# A helical minibinder on the strands of YqfC

A phenylalanine sits on one strand of the Clostridia sporulation protein YqfC, at the heart of a site lined with isoleucines and edged by polar loops. A 92-residue minibinder meets this surface with three helices.

Target sequence: MEEKGERLKLSFGNMLEIPREILMDLPKITLIGDQQFIMENHRGIIEFTGNKVRIAAASGEVEVRGNGLVIRSIFSEEIVLEGKIGSVSFVG

Starting binder: SRLERLEAEHLAANRTLVALQREQFELDARYEPGDEEIERQRDEVQARKDATVARLQELFALLEEERAALGMTPEEADERYQRLFEADQAAQ

Here is the predicted structure of the unmutated complex.
Amino acid sequence: MEEKGERLKLSFGNMLEIPREILMDLPKITLIGDQQFIMENHRGIIEFTGNKVRIAAASGEVEVRGNGLVIRSIFSEEIVLEGKIGSVSFVG
Amino acid sequence: SRLERLEAEHLAANRTLVALQREQFELDARYEPGDEEIERQRDEVQARKDATVARLQELFALLEEERAALGMTPEEADERYQRLFEADQAAQ
């Protein structure tokens, strides 16, 4: 299926065939309500407390504030936080 | 004091996490599929990251108990810790 899409690249819009995450070092952030935060393409945690987590990204920092924040997992591929999320800010 | 000791331990654990993340990224940059030595080193660093995260979360719970015992408001605790964190970063 996707190979057919590439063979149809006669369409000028096919420049979008490359996933956005691969083109840019942009963080991909997923929020499950106000209870779970998932970040891919991170450059590591800068600071962790139970009410604030600062995470490095290509263009700056992502700051998560809340209550009872815990790191559920921290891998090269993604960081997962759980807790009561109050805000997510891009700082940089 | 007990507050100061817990704060120092939490700051030290945060530095350890940052150092381990740097080590992980360096191993990831050198990694090629099938390199069993690098794979083993990545697993070791991941285990140390997981243990450090568990320690950080334990220390935070102890800090919350001590802060409550001292009658600190959440705002006072956040401001105090942020000042200590910034001083610690400047000393590194």

All structures here are computed, and each change in binding is a model's judgment of the variant's interface, with nothing measured. Swaps are always in the binder, and each design is made from and compared with the best so far, the working design.

At the start, binder helix 1 runs along target R43 to F48 and reaches S76. Helix 2 covers target F48, V70, I71 and I74, while helix 3 lies by target E47 and T49.

## Around the target's F48 strand

Design 1 combines N14F, L56S, F60N and Q82A, and the modelled interface deteriorates. In the starting binder, N14 hydrogen-bonds to the backbone of target I46 and F48, L56 rests on target F48, F60 covers target T49 and G50, and Q82 bonds to target K52. The variant cannot be placed reliably. Losing a backbone partner and nonpolar cover together may be too much, but no single swap can be blamed.

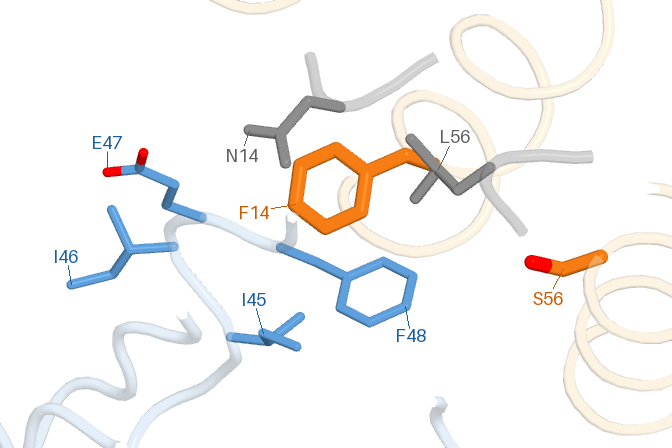
N14F and L56S beside target I45, I46, E47 and F48, with old side chains in gray, new ones in orange and target residues in blue. Each close-up shows one of several predicted models, with close polar atoms joined by dashes; the text counts only contacts that most of the models share.

Design 2 pairs H10D with V18Y on helix 1, and the modelled interaction gets much stronger. Binder H10 only grazes target F48 and T49, and D10 has no lasting contact. Y18, like the valine, just brushes target I45 and I46. Binder N14 even loses its bond to target I46, and L17 leaves target I45. The contacts do not explain the gain or apportion it between the swaps. Both enter the working design.

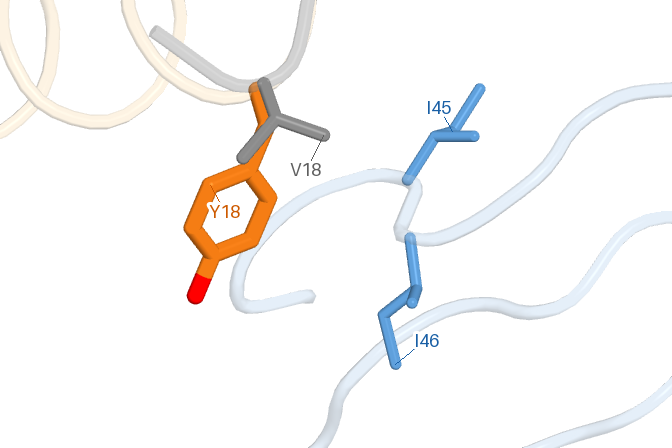
V18Y next to target I45 and I46.

With D28T, Q46Y, L56I and F85N, design 3 is predicted to destabilize the complex greatly, and it has no dependable pose. The swaps alter binder D28's hydrogen bond to target S76, L56's fit against target F48 and F85's contact with target E47. They also remove binder Q46, which bonds to the backbone of target I74 and leans on F75. A tyrosine is unlikely to reproduce that amide's geometry, though it is only one suspect.

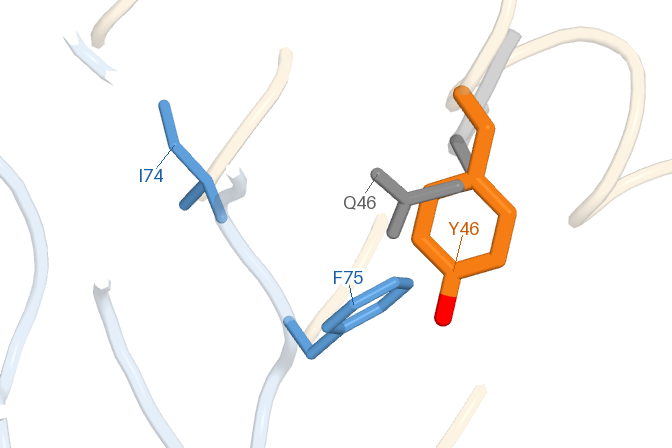
Q46Y near target I74 and F75.

Design 4 carries N14A alone and is predicted to be deleterious. On helix 1, the asparagine bonds to the backbone of target F48, whereas alanine keeps no stable contact. Binder F60 also takes over from L56 against that target ring. The likely cost is a strand backbone group left without its partner, since a methyl cannot hydrogen-bond.

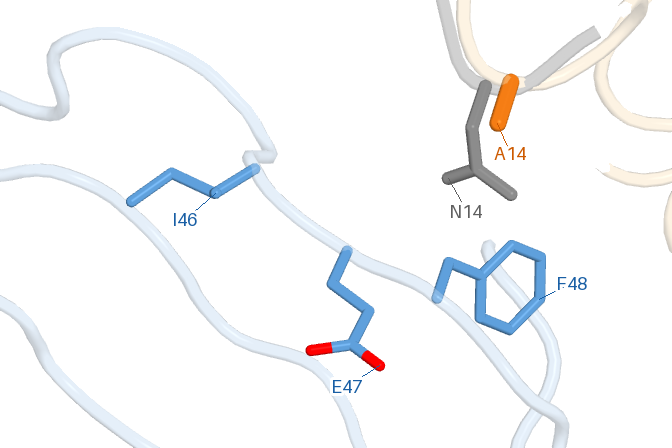
N14A beside target I46, E47 and F48.

## The S76 loop and the two sides of the site

In design 5, D28Q on helix 1, the modelled interaction gets weaker. Glutamine keeps the aspartate's hydrogen bond to target S76 and adds close contact with it, as does binder F25. The contacts do not account for the decline, although a charged carboxylate may be a better acceptor for the serine than a neutral amide.

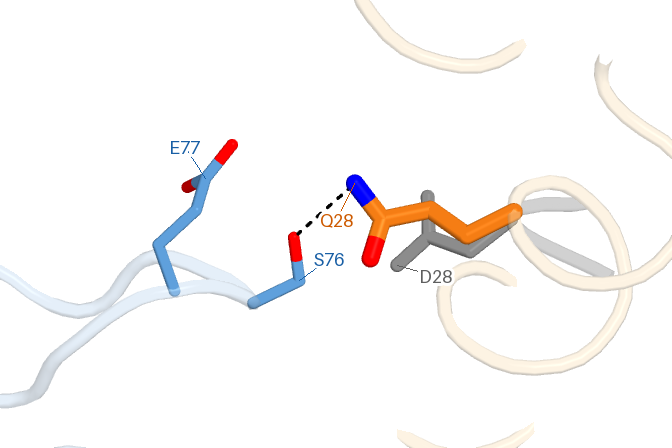
D28Q with target S76 and E77.

Design 6 brings together D28Y, K49E, Q57M and F60Y; the modelled interface deteriorates sharply, leaving no credible pose. In the working design, binder K49 lies along target I74 and bonds to its backbone, Q57 touches target F48 and V70 and bonds to the I71 backbone, and F60 covers target T49 to N51. Glutamate cannot donate a hydrogen bond as lysine does, and tyrosine at 28 adds much bulk by target S76. Either could contribute.

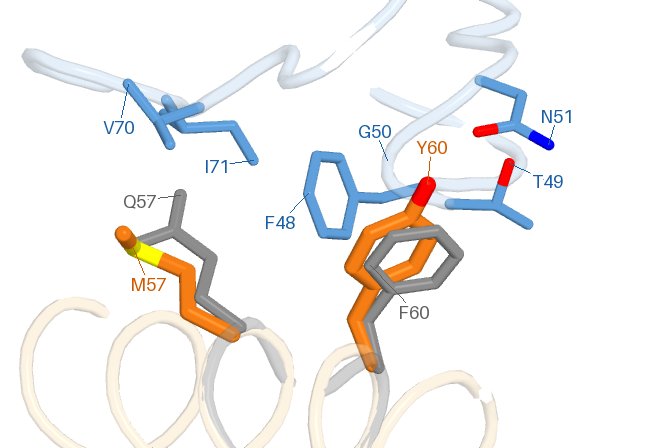
F60Y and Q57M, laid onto the earlier design's pose, with target F48, T49, G50, N51, V70 and I71.

Y18Q, design 7, is predicted to be strongly deleterious. Where tyrosine only skims target I45 and I46, glutamine bonds to their backbone. Meanwhile binder N14 loses its bond to target F48, and binder L17 and Q21 both leave target I74. The new bonds may draw helix 1 out of its preferred position, so an added hydrogen bond is not automatically a gain.

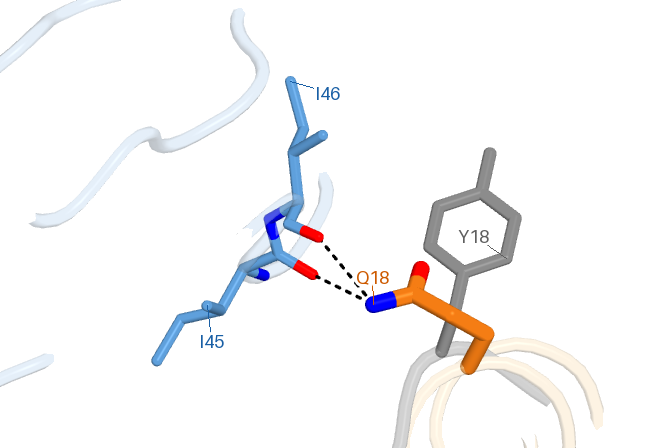
Y18Q against target I45 and I46.

## The target loops at G50 and R43

Design 8 makes the single swap F60N on helix 2, and the modelled interface improves. The phenylalanine spreads over target T49, G50 and N51, while asparagine touches only T49. New hydrogen bonds appear from binder D78 to target N51 and from binder Q24 to target S76. A smaller, polar residue probably suits this polar turn and lets the helices settle. F60N is carried forward, and its presence in design 1 shows how a combination can hide a useful swap.

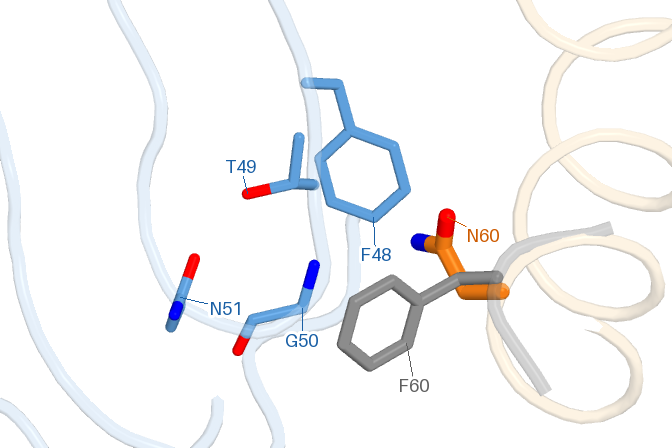
F60N by target F48, T49, G50 and N51.

F25R and Q82R, in design 9, are predicted to destabilize the complex. On helix 1, F25 lies across target H42, R43 and G44; arginine contacts only R43, bonding to its backbone. On helix 3, R82 loses the glutamine's bond to target K52, and binder Q24 also lets go of target S76. Both swaps put positive charge near basic target residues, a plausible cost alongside the lost ring.

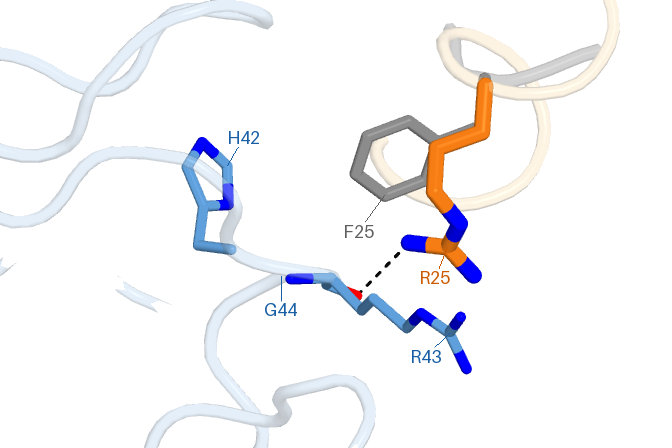
F25R near target H42, R43 and G44.

Design 10 has F25Y, D28N, V53S and F85Y, and its modelled interaction is far weaker, with no trustworthy placement. The swaps look mild, but they add hydroxyls to the binder rings facing target R43 and E47, neutralize the partner of target S76, and replace the valine on target I71 with serine. Serine is a poor match for an isoleucine surface, though its share of the loss is unknown.

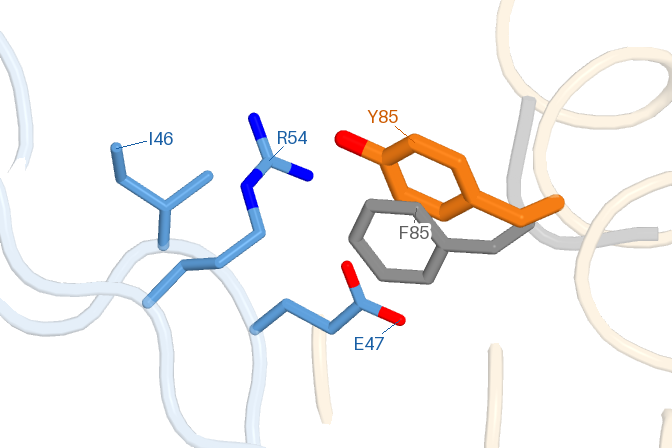
F85Y, laid onto the earlier design's pose, with target I46, E47 and R54.

## Helix 3 over target E47 and T49

Design 11, Y81W, is predicted to be neutral. Tryptophan keeps the tyrosine's contact with target T49 and adds a hydrogen bond to target E47. That bond may be worth little because it competes with water. The working design keeps Y81.

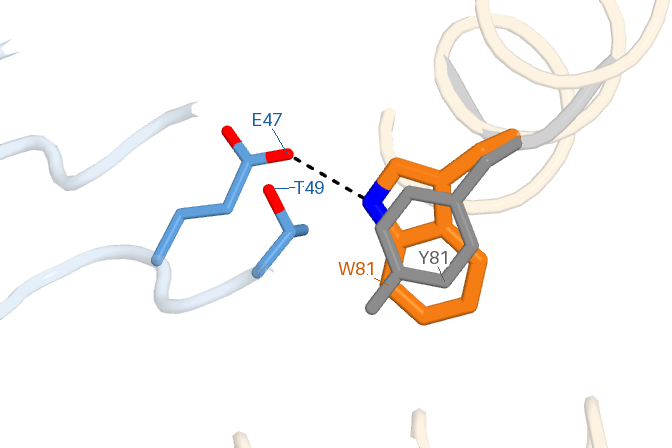
Y81W over target E47 and T49.

After D28E, R42M, R67D and Y81H in design 12, the modelled interface is essentially unchanged. Binder positions 42 and 67 have no regular target contact before or after. E28 still bonds to target S76 but nears the like charge of target E77, and H81 loses the tyrosine's contact with target T49. Among other shifts, binder N60 replaces L56 against target F48. Gains and losses may cancel, and none of these swaps is kept.

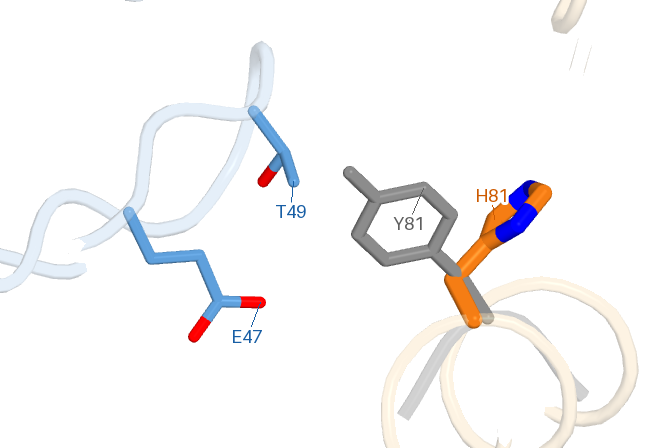
Y81H beside target E47 and T49.

## The nonpolar patch from F48 to I74

Design 13 swaps L17M on helix 1, and the modelled interaction gets much weaker. Both side chains touch target I74, but with methionine present, binder K49 loses its bond to the I74 backbone. That loss hardly explains so large an effect by itself. The branched shape of leucine may fit here better than a longer, flexible chain.

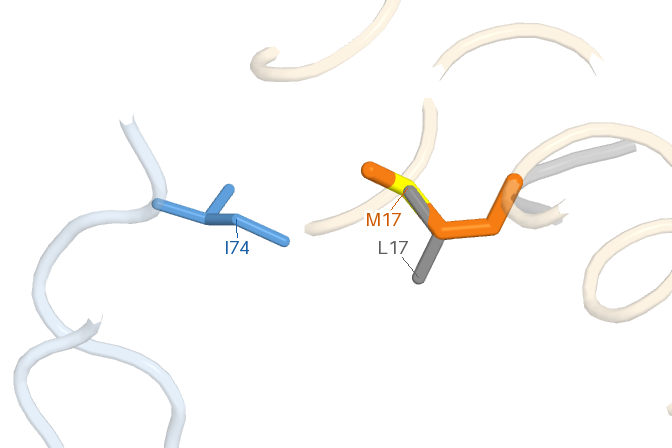
L17M against target I74.

Q57M with Q82E, design 14, is predicted to be neutral. Methionine keeps contact with target F48 and V70 and trades the glutamine's bond to the I71 backbone for nonpolar contact with I71. E82 gives up target K52. Binder V53 gains target I74 and N60 gains target F48 and G50, while binder Q21 and K49's backbone bond disengage from target I74 and L56 leaves F48. The exchange appears even, and the working design stands.

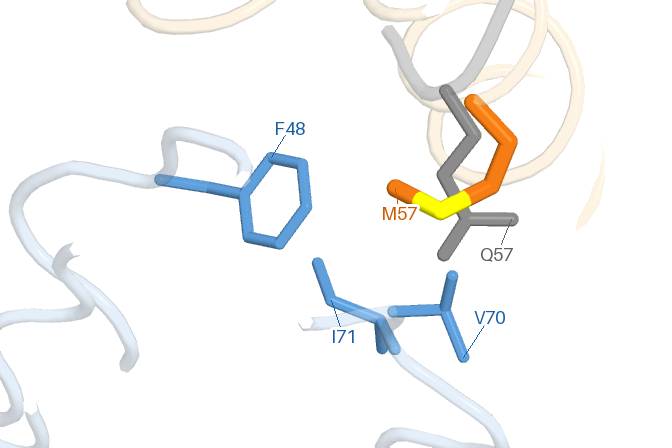
Q57M among target F48, V70 and I71.

Design 15 combines Q46M and Q57R on helix 2 and is predicted to destabilize the complex severely; no convincing pose emerges. Both glutamines bond to target backbone, Q46 at I74 and Q57 at I71. Methionine cannot replace the first bond, and arginine would bring a charge among target F48, V70 and I71. Either may be responsible.

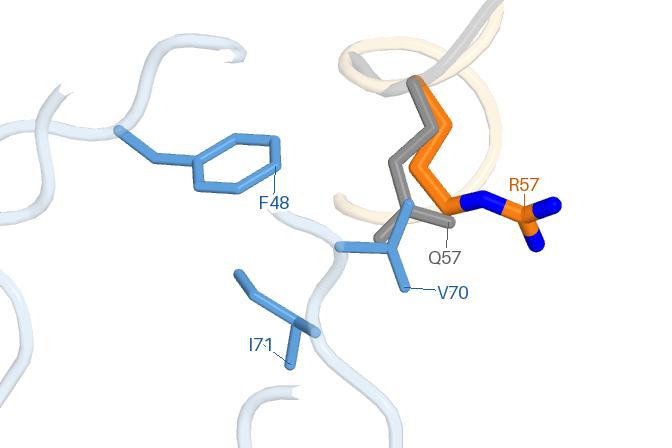
Q57R, laid onto the earlier design's pose, with target F48, V70 and I71.

With Q21D on helix 1, design 16, the modelled interface deteriorates markedly. Aspartate retains the bond to the backbone of target I45 and the contact with G44, but loses the glutamine's packing against I45 and I74. The bonds from binder Q24 to target S76 and K49 to target I74 also go. A short, charged side chain probably sits badly between these isoleucines.

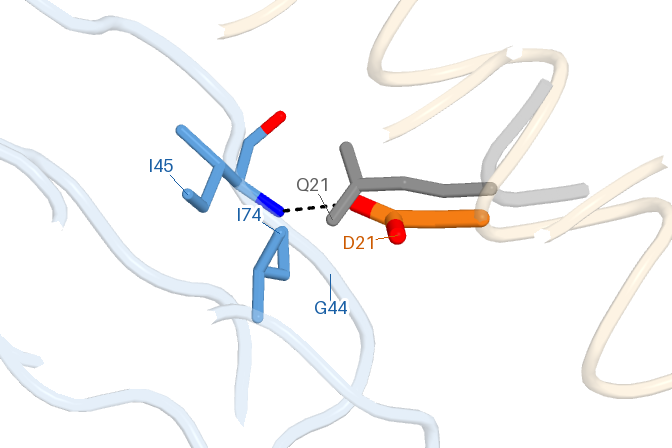
Q21D near target G44, I45 and I74.

## Across the three helices

Design 17 carries N14E, Q24T, F25H and F85H, a set predicted to be highly deleterious. E14 still bonds to the backbone of target F48, and H85 adds a bond to target I46 while staying on E47. However, T24 touches target S76 without the glutamine's bond, H25 comes away from target H42 to G44, and binder K49 loses its bond to target I74. Uncovering the R43 loop is one plausible cause.

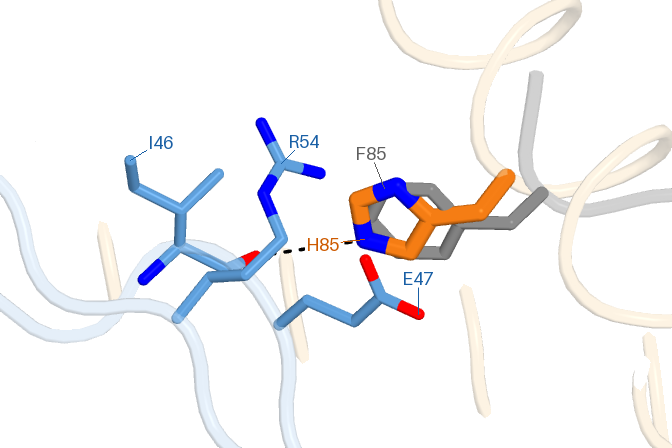
F85H with target I46, E47 and R54.

In design 18, Y18M, Q57M, Y81H and Q82E are together predicted to stabilize the complex. M18 lightly touches target I45 and I46, and M57 lies against target F48, V70 and I71. H81 keeps target T49 and bonds to E47, while E82 loses target K52. Binder N14 regains the backbone of target I46, V53 reaches target I74 and N60 meets target F48, though Q21, Q24 and L56 lose contacts. The swaps at 57, 81 and 82 all appeared in neutral designs, which hints at M18 or the combination without isolating either. All four join the working design.

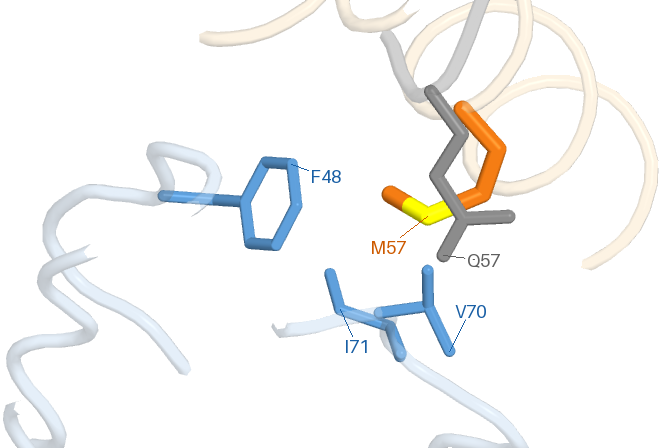
Q57M with target F48, V70 and I71.

Design 19 applies D28E, M57Q, H81R and F85R, and the modelled interaction becomes far weaker. E28 holds target S76, and Q57 restores the bond to the backbone of target I71. R81 forms a salt bridge with target E47 but approaches K52, R85 approaches target R54, and binder E82 nears target E47. Binder N14 and L17 lose target I46 and I74, respectively. Like-charge repulsion and a loosened helix 1 probably outweigh the salt bridge.

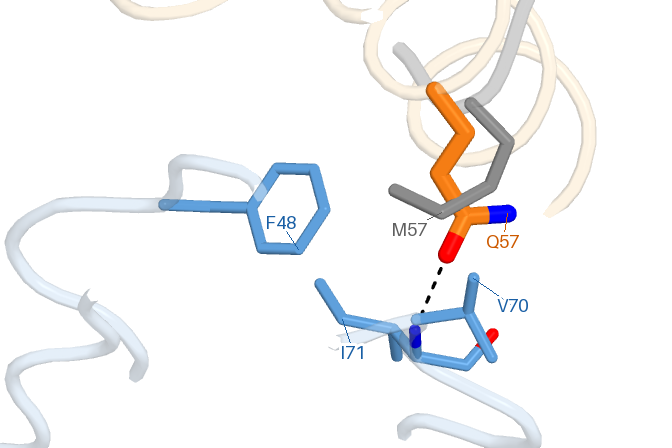
M57Q among target F48, V70 and I71.

## What the YqfC site favors

The best overall is design 18, which carries H10D, V18M, Q57M, F60N, Y81H and Q82E relative to the start. Its interface is confidently modelled and predicted to be far stronger than the starting one.

Final binder: SRLERLEAEDLAANRTLMALQREQFELDARYEPGDEEIERQRDEVQARKDATVARLMELNALLEEERAALGMTPEEADERHERLFEADQAAQ

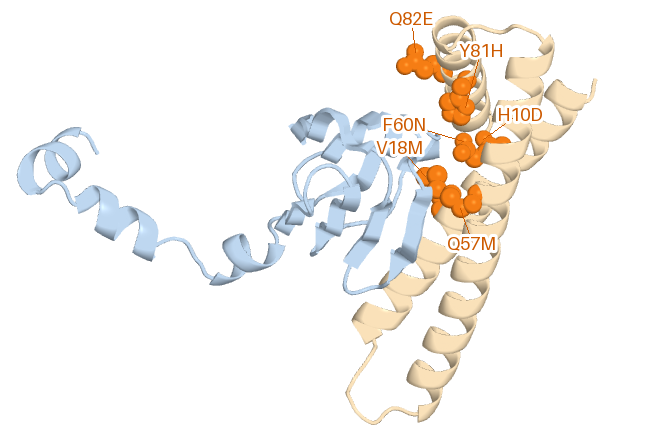
The whole final complex, with the target in pale blue, the binder in pale orange and side chains that differ from the start as orange spheres.

The predictions favor a mix of backbone hydrogen bonds and close nonpolar fit. Single swaps support asparagine at binder 14 and glutamine at 21 along the target's I45 to F48 strand, leucine at 17 against target I74, aspartate at 28 by target S76, and a small polar residue at 60 by the target's G50 turn. At binder 18, tyrosine and methionine both appear in improved designs, while glutamine fares poorly.

Evidence from combinations is less certain. It favors keeping binder F25 on target R43, Q46 and K49 at target I74, V53 on target I71 and F85 on target E47. Binder 57 accepts methionine or glutamine against target F48, V70 and I71, and 81 accepts several rings over target T49.

The predictions argue against charges within the nonpolar patch, arginines near target R43, K52 or R54, and new polar bonds that come at the expense of helix 1's fit against target I74.